# Substitutions in an antibody Fv against a bacterial DUF4160 domain-containing protein

Target, a bacterial DUF4160 domain-containing protein: MPTICMFRGIKVYINYRDHLPPHFHAEYGEYSCCITIDDIELLNGCMPNKQLKMLYGWAALHQEELKEDWYLAKLQKELFSIEPLK

Starting Fv, numbered sequentially along each chain: VH: EVQLVQSGAEVKKPGESLKISCKGSGYTFTRATIGWVRQMPGKGLEWMGDIHPLNMNTTYSEKFKVQVTISADKSISTAYLQWSSLKASDTAMYYCARMASRDSPYSGLALDYWGQGTLVTVSS VL: DIVMTQTPLSLSVTPGQPASISCRSSQSPLDSYSDLGRHWYLQKPGQSPQLLIYKVSKRASGVPDRFSGSGSGTDFTLKISRVEAEDVGVYYCSQFHEPPLTFGQGTKVEIK

This is the structural model for those sequences.
């Protein structure tokens, strides 16, 4: 599972050839969730509110990079690492 | 500046082997996929396959899968296209091209830099 | 394989006049990101191909603003607002939103 970013104990990855809608995965301790790339909404899973807000902000800043990584993952090509939330 | 420099023109007979090269410079060679494109005389462009030099992951067009071998040597920043037994129908111009990567201002796996081409002529 | 069909295959244009090249893909449906893999290349006489437009509408570095790209779904267009002598060559569209990467047949642009 290709990790595309890590920040503040959160690991973010996109799976190769995952099903629609376009989404990314996040893990924080025992919590995990999926967040949609287009709308930046919780798709499923669970994440503490503070971490979820950081993920929404980070995803909004990097939405175009997330779309590119989804495209690359669909084609099973090398993914880009994305700049962490500062 | 990014450059892809290919080996020189080749004149061969049917049944001979051939290995042509594409040397990349001006970027980190292992960070970008290199593709091979054939252009038969007077014809359009055909994608043959590609290789990512970091992990040697190779993709082939089904048309070319059994006809050629794509390889790379990352220690000398060079990709290769190789035939074990040439046919007259292999006469063409062969280009290598870099697919856009994180170090490129472009994206979408666009072929952002092209080699000068290697003309391969196969005739008796 | 996705077939990319260009029309016309040949253009003869008076200098300063507009030109338009269409590219249609054989396959639908496409996901919302299929446009990321839609590009245009120019091969000038005696030269290697060069990237002209990437991701449907974005100009590569050094490409004049008289070149523009547009489209979505299966239909894409390259336009030259005023053709100049240096624009002569063969234009190719391409897709790589589904393997294998495929090119259109090419459109040869000439000056009258």
């Amino acid at each position: 599972m290709p990790t595309i970013c890590m920040f503040r104990g959160i690991k973010v990855y996109i799976n190769y050839r995952d099903h629609l809608p376009p989404h990314f995965h996040a893990e924080y301790g025992e919590y995990s969730c999926c967040i949609t790339i287009d709308d930046i909404e919780l798709l499923n899973g669970c994440m503490p509110n503070k971490q979820l807000k950081m993920l929404y902000g980070w995803a909004a800043l990097h939405q175009e990079e997330l779309k590119e990584d989804w495209y690359l993952a669909k084609l099973q090509k090398e993914l880009f690492s994305i700049e962490p939330l500062k | 500046e990014v450059q892809l420099v290919q080996s020189g023109a080749e004149v061969k007979k049917p049944g001979e082997s051939l290995k042509i090269s594409c040397k990349g410079s001006g970027y980190t060679f292992t960070r970008a996929t290199i593709g091979w494109v054939r252009q038969m005389p007077g014809k359009g462009l055909e994608w043959m396959g590609d290789i990512h030099p970091l992990n040697m992951n190779t993709t082939y067009s089904e048309k070319f899968k059994v006809q050629v071998t794509i390889s790379a040597d990352k220690s000398i920043s060079t990709a290769y296209l190789q035939w074990s037994s040439l046919k007259a129908s292999d006469t063409a111009m062969y280009y290598c091209a870099r697919m856009a990567s994180r170090d490129s201002p472009y994206s979408g796996l666009a072929l952002d830099y092209w080699g000068q081409g290697t003309l391969v002529t196969v005739s008796s | 394989d996705i077939v990319m069909t260009q029309t016309p295959l040949s253009l003869s244009v008076t200098p300063g006049q507009p030109a338009s090249i269409s590219c249609r893909s054989s396959q639908s449906p496409l996901d919302s990101y299929s446009d990321l893999g839609r590009h245009w290349y120019l091969q000038k006489p005696g030269q290697s191909p060069q990237l002209l437009i990437y991701k449907v509408s974005k100009r590569a570095s050094g490409v004049p603003d008289r070149f523009s790209g547009s489209g979505s779904g299966t239909d894409f267009t390259l336009k030259i607002s005023r053709v100049e002598a240096e624009d002569v060559g063969v234009y190719y569209c391409s897709q790589f939103h589904e393997p294998p990467l495929t090119f259109g047949q090419g459109t040869k642009v000439e000056i009258k």

All structures and effects on binding described here are computed predictions, not measurements.

1. The first design changes D to G at VH position 50, R to P at VH position 102, and K to Q at VL position 55. VH D50 forms a salt bridge with target K77, VH R102 rests on target F80, and VL K55 grazes target E68. Predicted affinity falls, so the starting Fv remains the current lead. The proline still meets F80 and the glutamine hydrogen-bonds to E68, but glycine gives up the salt bridge, a plausible cause of the loss.

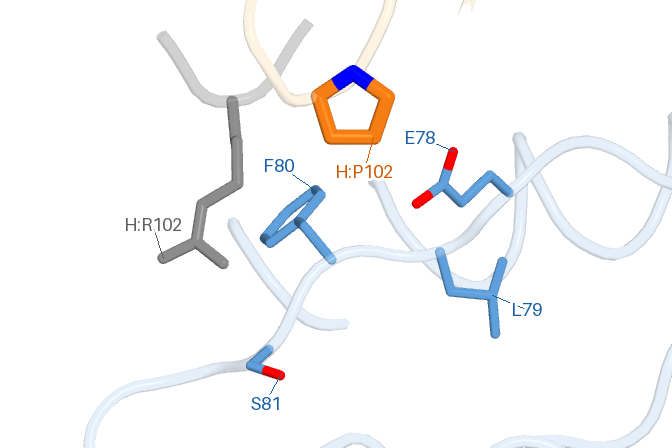
R to P at VH position 102 near target E78, L79, F80 and S81, with the old side chain gray, the new one orange and the target blue. Throughout, dashed lines are the polar contacts of just the one model drawn; a bond that most other predictions lack is treated as absent in the text.

2. In VL, G becomes Y at position 37 and H becomes T at position 97. Both original residues lightly touch target Y71, and the histidine also brushes target K74 and L75. The pair is expected to reduce affinity sharply. No reliable binding arrangement emerges, so contacts cannot explain why, though tyrosine may not fit where glycine sat.

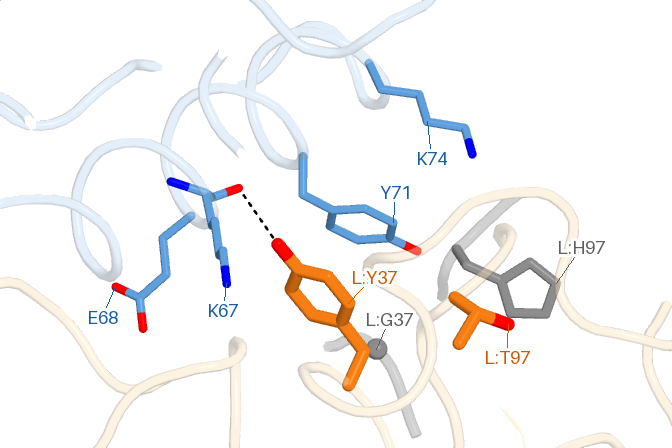
G to Y at VL position 37 and H to T at VL position 97, near target Y71 and K74.

3. This design substitutes L to D at VH position 109 and S to W at VL position 32. The leucine, in CDR-H3, lies against target Y71 and L72, while the serine just reaches target D38. Predicted affinity falls steeply, and the complex cannot be modelled with confidence. Burying a charge against hydrophobic side chains is probably costly, although the bulky tryptophan may contribute.

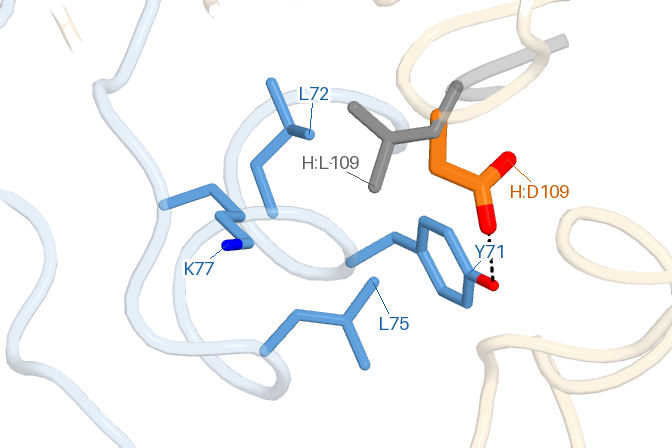
L to D at VH position 109, with target Y71, L72, L75 and K77.

4. Next come N to K at VH position 57 and F to Y at VL position 96. The asparagine has no stable contact; the phenylalanine sits against target L75 and K77 and makes a backbone hydrogen bond to target Y71. Predicted affinity rises, making this the current lead. VH K57 hydrogen-bonds to the backbone of target Q76, while VL Y96 keeps the old contacts and adds a hydrogen bond to K77. Either may help, as may a new salt bridge between VL E98 and target K74.

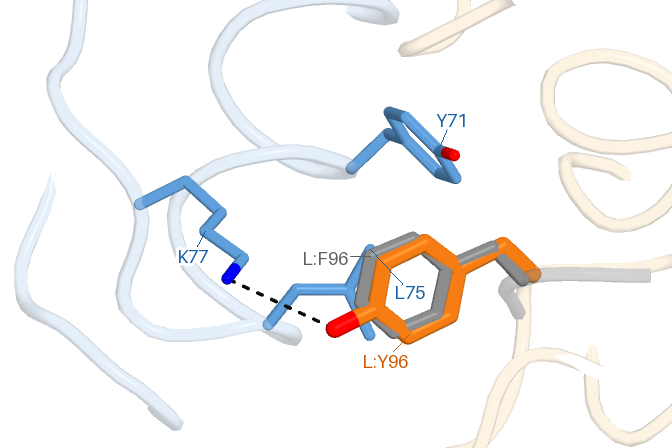
F to Y at VL position 96, with target Y71, L75 and K77.

5. The substitutions are Y to Q at VL position 33 and L to N at VL position 36. The tyrosine nestles against target P22, D38, K67 and W70, hydrogen-bonding to D38; the leucine touches target K67 and Y71. The design is predicted to be harmful. Glutamine retains only K67 and W70, and asparagine only Y71, suggesting that these polar side chains cover the surface less well.

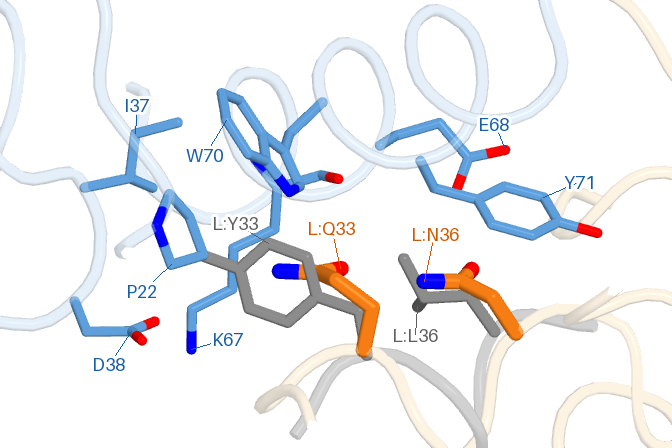
Y to Q at VL position 33 and L to N at VL position 36, near target P22, D38, K67, W70 and Y71.

6. Here VL changes L to V at position 36 and Y to R at position 96. The leucine contacts target K67 and Y71, and the tyrosine engages target Y71, L75 and K77. A large drop in affinity is predicted. The placement of the Fv is too uncertain to read contacts, but arginine might be repelled by K77.

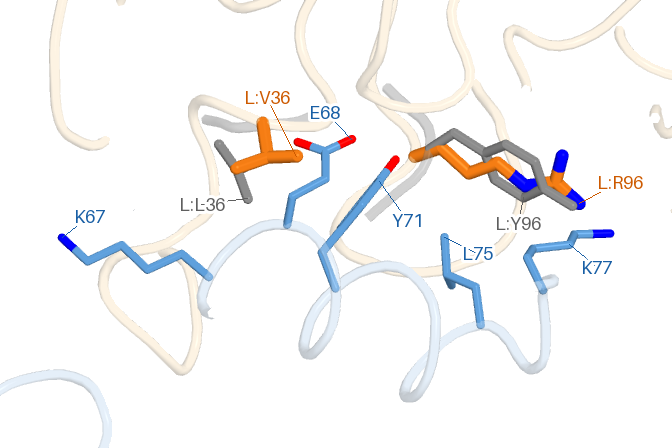
L to V at VL position 36 and Y to R at VL position 96, near target K67, Y71, L75 and K77.

7. This design combines K to Y at VH position 57, L to Y at VH position 109, and Y to D at VL position 33. The old residues meet, respectively, the target's Q76 backbone, its Y71, L72 and K77, and its patch around D38. Predicted affinity falls far below the current lead's. VH Y109 keeps the leucine's partners, but VH Y57 trades the Q76 bond for contact with K77. VL D33 retains only target K67 and approaches target E64, so lost packing and charge repulsion are likely contributors.

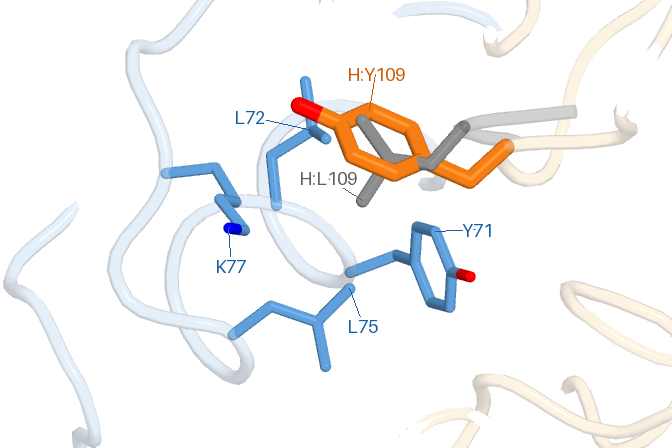
L to Y at VH position 109, with target Y71, L72, L75 and K77.

8. The substitutions are L to K at VH position 54, which has no lasting contact, and P to D at VL position 99, which rests on target L75. Together they are expected to enhance affinity, and the design becomes the current lead. VH K54 forms a salt bridge with target E78, whereas VL D99 only skims L75. The new charge pair may outweigh the reduced packing and the loss of the bridge from VL E98 to target K74.

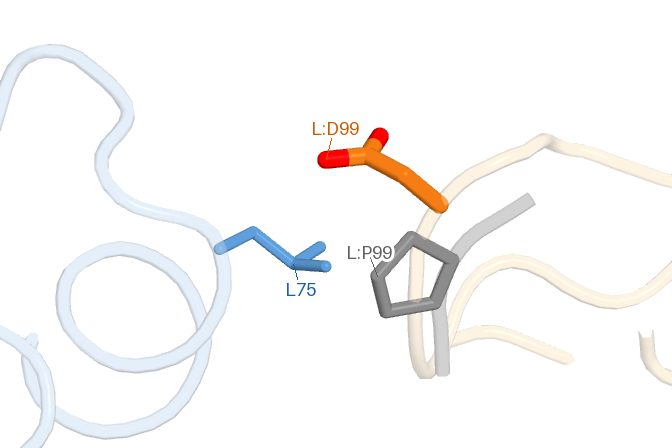
P to D at VL position 99, beside target L75.

9. Neighbouring VL residues change, E to Y at position 98 and D to Y at position 99. Both originally make only glancing contact with target L75. Predicted affinity falls. Neither ring settles onto L75, so the added bulk seems to buy nothing, though the contacts do not explain the decline.

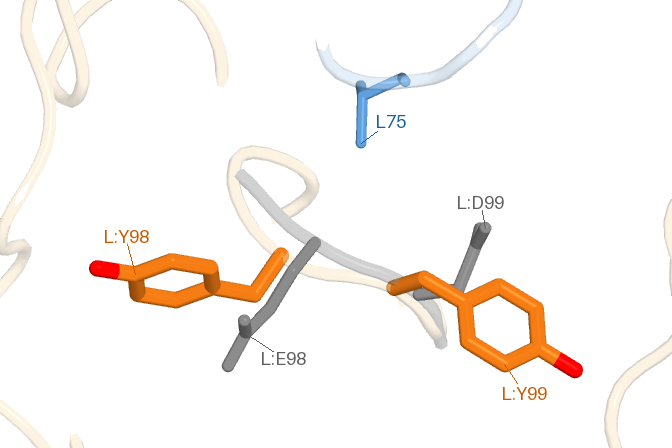
E to Y at VL position 98 and D to Y at VL position 99, beside target L75.

10. VL now changes D to I at position 31, Y to D at position 33, and Y to F at position 96. In the current lead, these residues respectively form a salt bridge with target K74, cover the patch around target D38, and hydrogen-bond to target K77 while packing there. The combination is expected to reduce affinity. Isoleucine touches K74 without pairing its charge, aspartate hardly reaches target K67, and phenylalanine keeps its packing but loses the K77 bond. Any of these losses could matter.

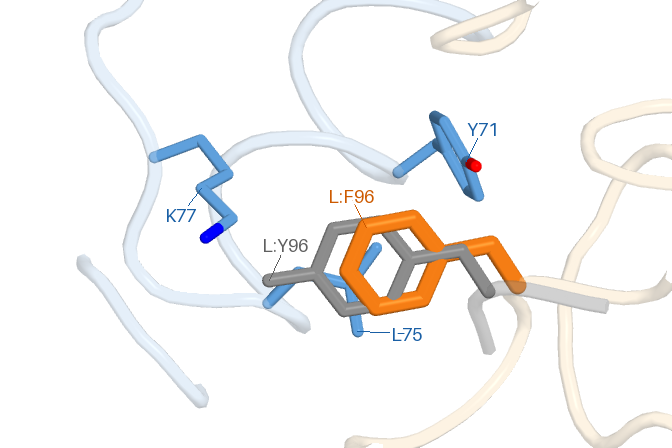
Y to F at VL position 96, with target Y71, L75 and K77.

11. This design pairs S to K at VH position 107 with Y to K at VL position 33. The serine hydrogen-bonds to target E68, and the tyrosine spans target P22, D38, K67 and W70. The pair is predicted to be harmful. VH K107 merely brushes E68, and VL K33 finds no stable partner. Nearby acidic residues apparently do not guarantee a long, flexible lysine a salt bridge.

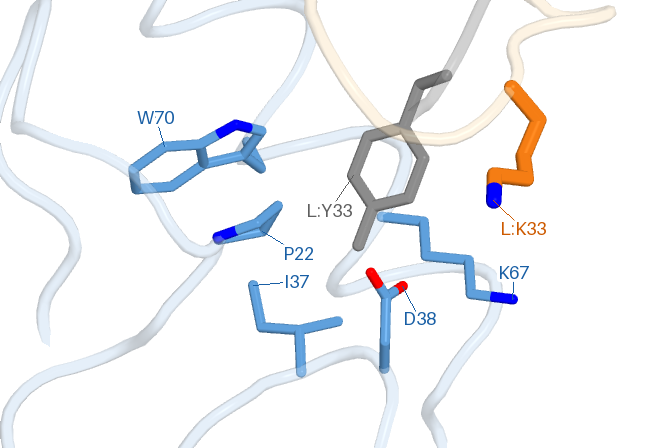
Y to K at VL position 33, with target P22, D38, K67 and W70.

12. The changes are R to Y at VH position 102, S to K at VL position 32, and Y to H at VL position 33. The arginine lies on target F80, and both VL residues hydrogen-bond to target D38. Predicted affinity falls. VH Y102 keeps the F80 contact, but VL K32 loses its bond. VL H33 preserves its hydrogen bond yet no longer packs against target D38 or W70, suggesting that the smaller ring is an incomplete substitute.

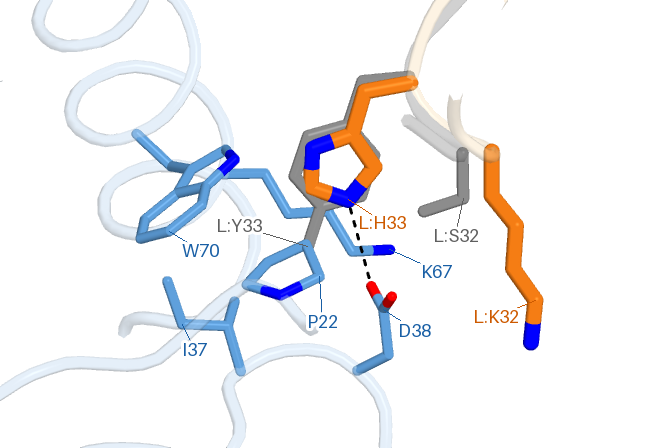
S to K at VL position 32 and Y to H at VL position 33, near target P22, D38, K67 and W70.

13. In VL, the design changes V to A at position 56, H to Y at position 97, and D to P at position 99. The valine has no steady partner, the histidine hydrogen-bonds to target K74, and the aspartate grazes target L75. These substitutions are expected to reduce affinity. Alanine stays unengaged, tyrosine makes a backbone hydrogen bond to K74, and proline regains its L75 packing, so the contacts offer no clear explanation.

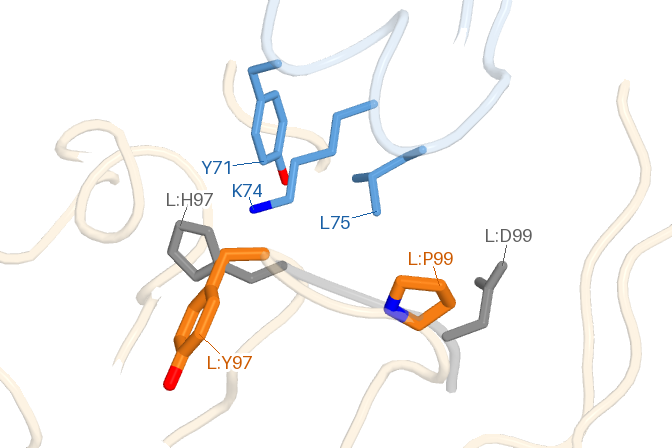
H to Y at VL position 97 and D to P at VL position 99, near target Y71, K74 and L75.

14. Next are T to D at VH position 33, D to I at VH position 103, and R to L at VL position 38. None of the old residues touches the target consistently. Predicted affinity rises, and all three pass into the current lead. VH D33 forms a salt bridge with target K77, which loses its hydrogen bonds to VH T59 and VL Y96. That bridge plausibly explains the gain, though the other substitutions, still without stable contacts, could act indirectly.

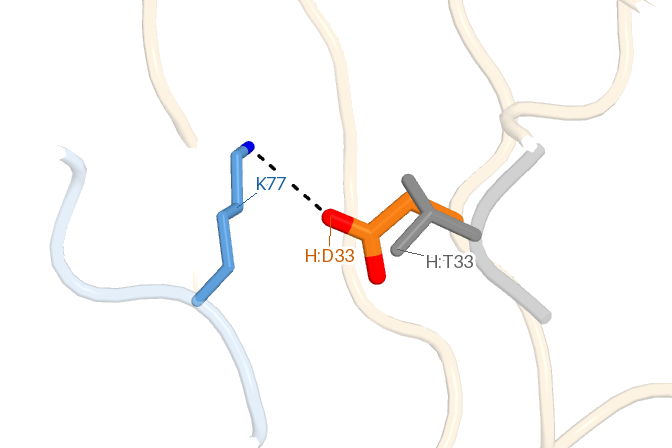
T to D at VH position 33, beside target K77.

15. This design changes L to V at VH position 109 and D to E at VL position 31. The leucine contacts target Y71, L72 and K77; the aspartate hydrogen-bonds to target W70 and pairs with target K74. Predicted affinity falls sharply. Valine reaches only Y71, and glutamate touches K74 with neither polar interaction. Side-chain length seems to matter even when chemical character is conserved.

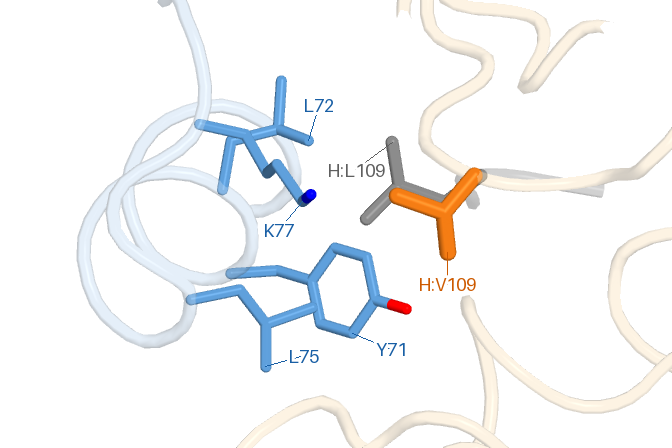
L to V at VH position 109, with target Y71, L72, L75 and K77.

16. The substitutions are G to W at VH position 108 and H to E at VL position 97. The glycine makes a backbone hydrogen bond to target Y71, and the histidine skims target Y71, K74 and L75. The design is predicted to be harmful. Glutamate stays peripheral, while tryptophan spreads over target K67, E68 and Y71. However, VH S107 and VL K55 lose their bonds to E68, and VL L36 leaves Y71, suggesting that the large ring displaces useful neighbours.

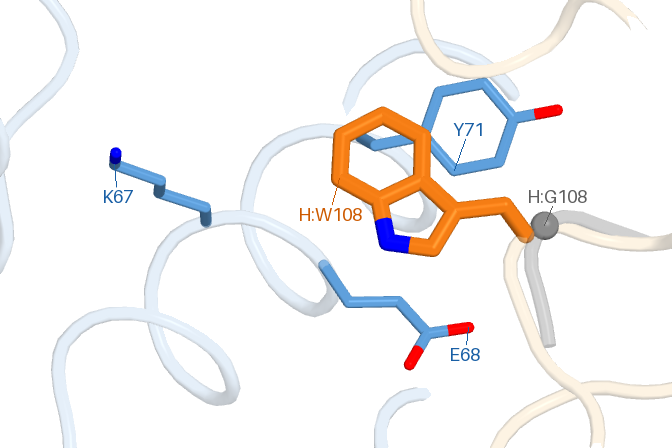
G to W at VH position 108, with target K67, E68 and Y71.

Design 14 is the best overall, with a confidently modelled interface and predicted affinity far above the start. It carries VH D33, K54, K57 and I103, and VL L38, Y96 and D99.

Its sequence: VH: EVQLVQSGAEVKKPGESLKISCKGSGYTFTRADIGWVRQMPGKGLEWMGDIHPKNMKTTYSEKFKVQVTISADKSISTAYLQWSSLKASDTAMYYCARMASRISPYSGLALDYWGQGTLVTVSS VL: DIVMTQTPLSLSVTPGQPASISCRSSQSPLDSYSDLGLHWYLQKPGQSPQLLIYKVSKRASGVPDRFSGSGSGTDFTLKISRVEAEDVGVYYCSQYHEDPLTFGQGTKVEIK

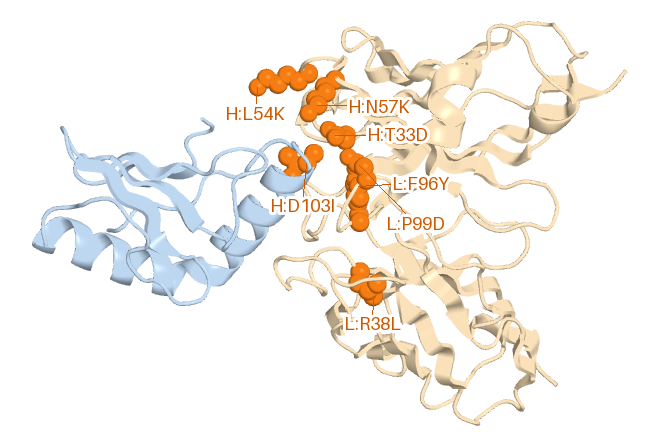
The final complex, with the target pale blue, the Fv pale orange and side chains that differ from the start as orange spheres.

The predictions favor a hydrophobic centre, with leucine at VH 109, leucine at VL 36 and tyrosine at VL 96 together covering target Y71, L72 and L75. They also favor tyrosine at VL 33, which both covers the patch around target W70 and hydrogen-bonds to target D38. Every design replacing VH L109 or VL Y33 has lower predicted affinity, although no substitution is tested alone.

Around this centre, the predictions favor matched polar partners: aspartates at VH 33 and 50 for target K77, aspartate at VL 31 for target K74, VH S107 and VL K55 for target E68, and VH K57 for the target Q76 backbone. VH H52 and R102 add packing on target E78 and F80. VH K54 is less certain, since its salt bridge is not among the final model's contacts.

The changes to avoid, on these predictions, are charges in the hydrophobic centre or at VL 33, bulky rings replacing the glycines at VH 108 and VL 37, and changes of length in side chains that already fit.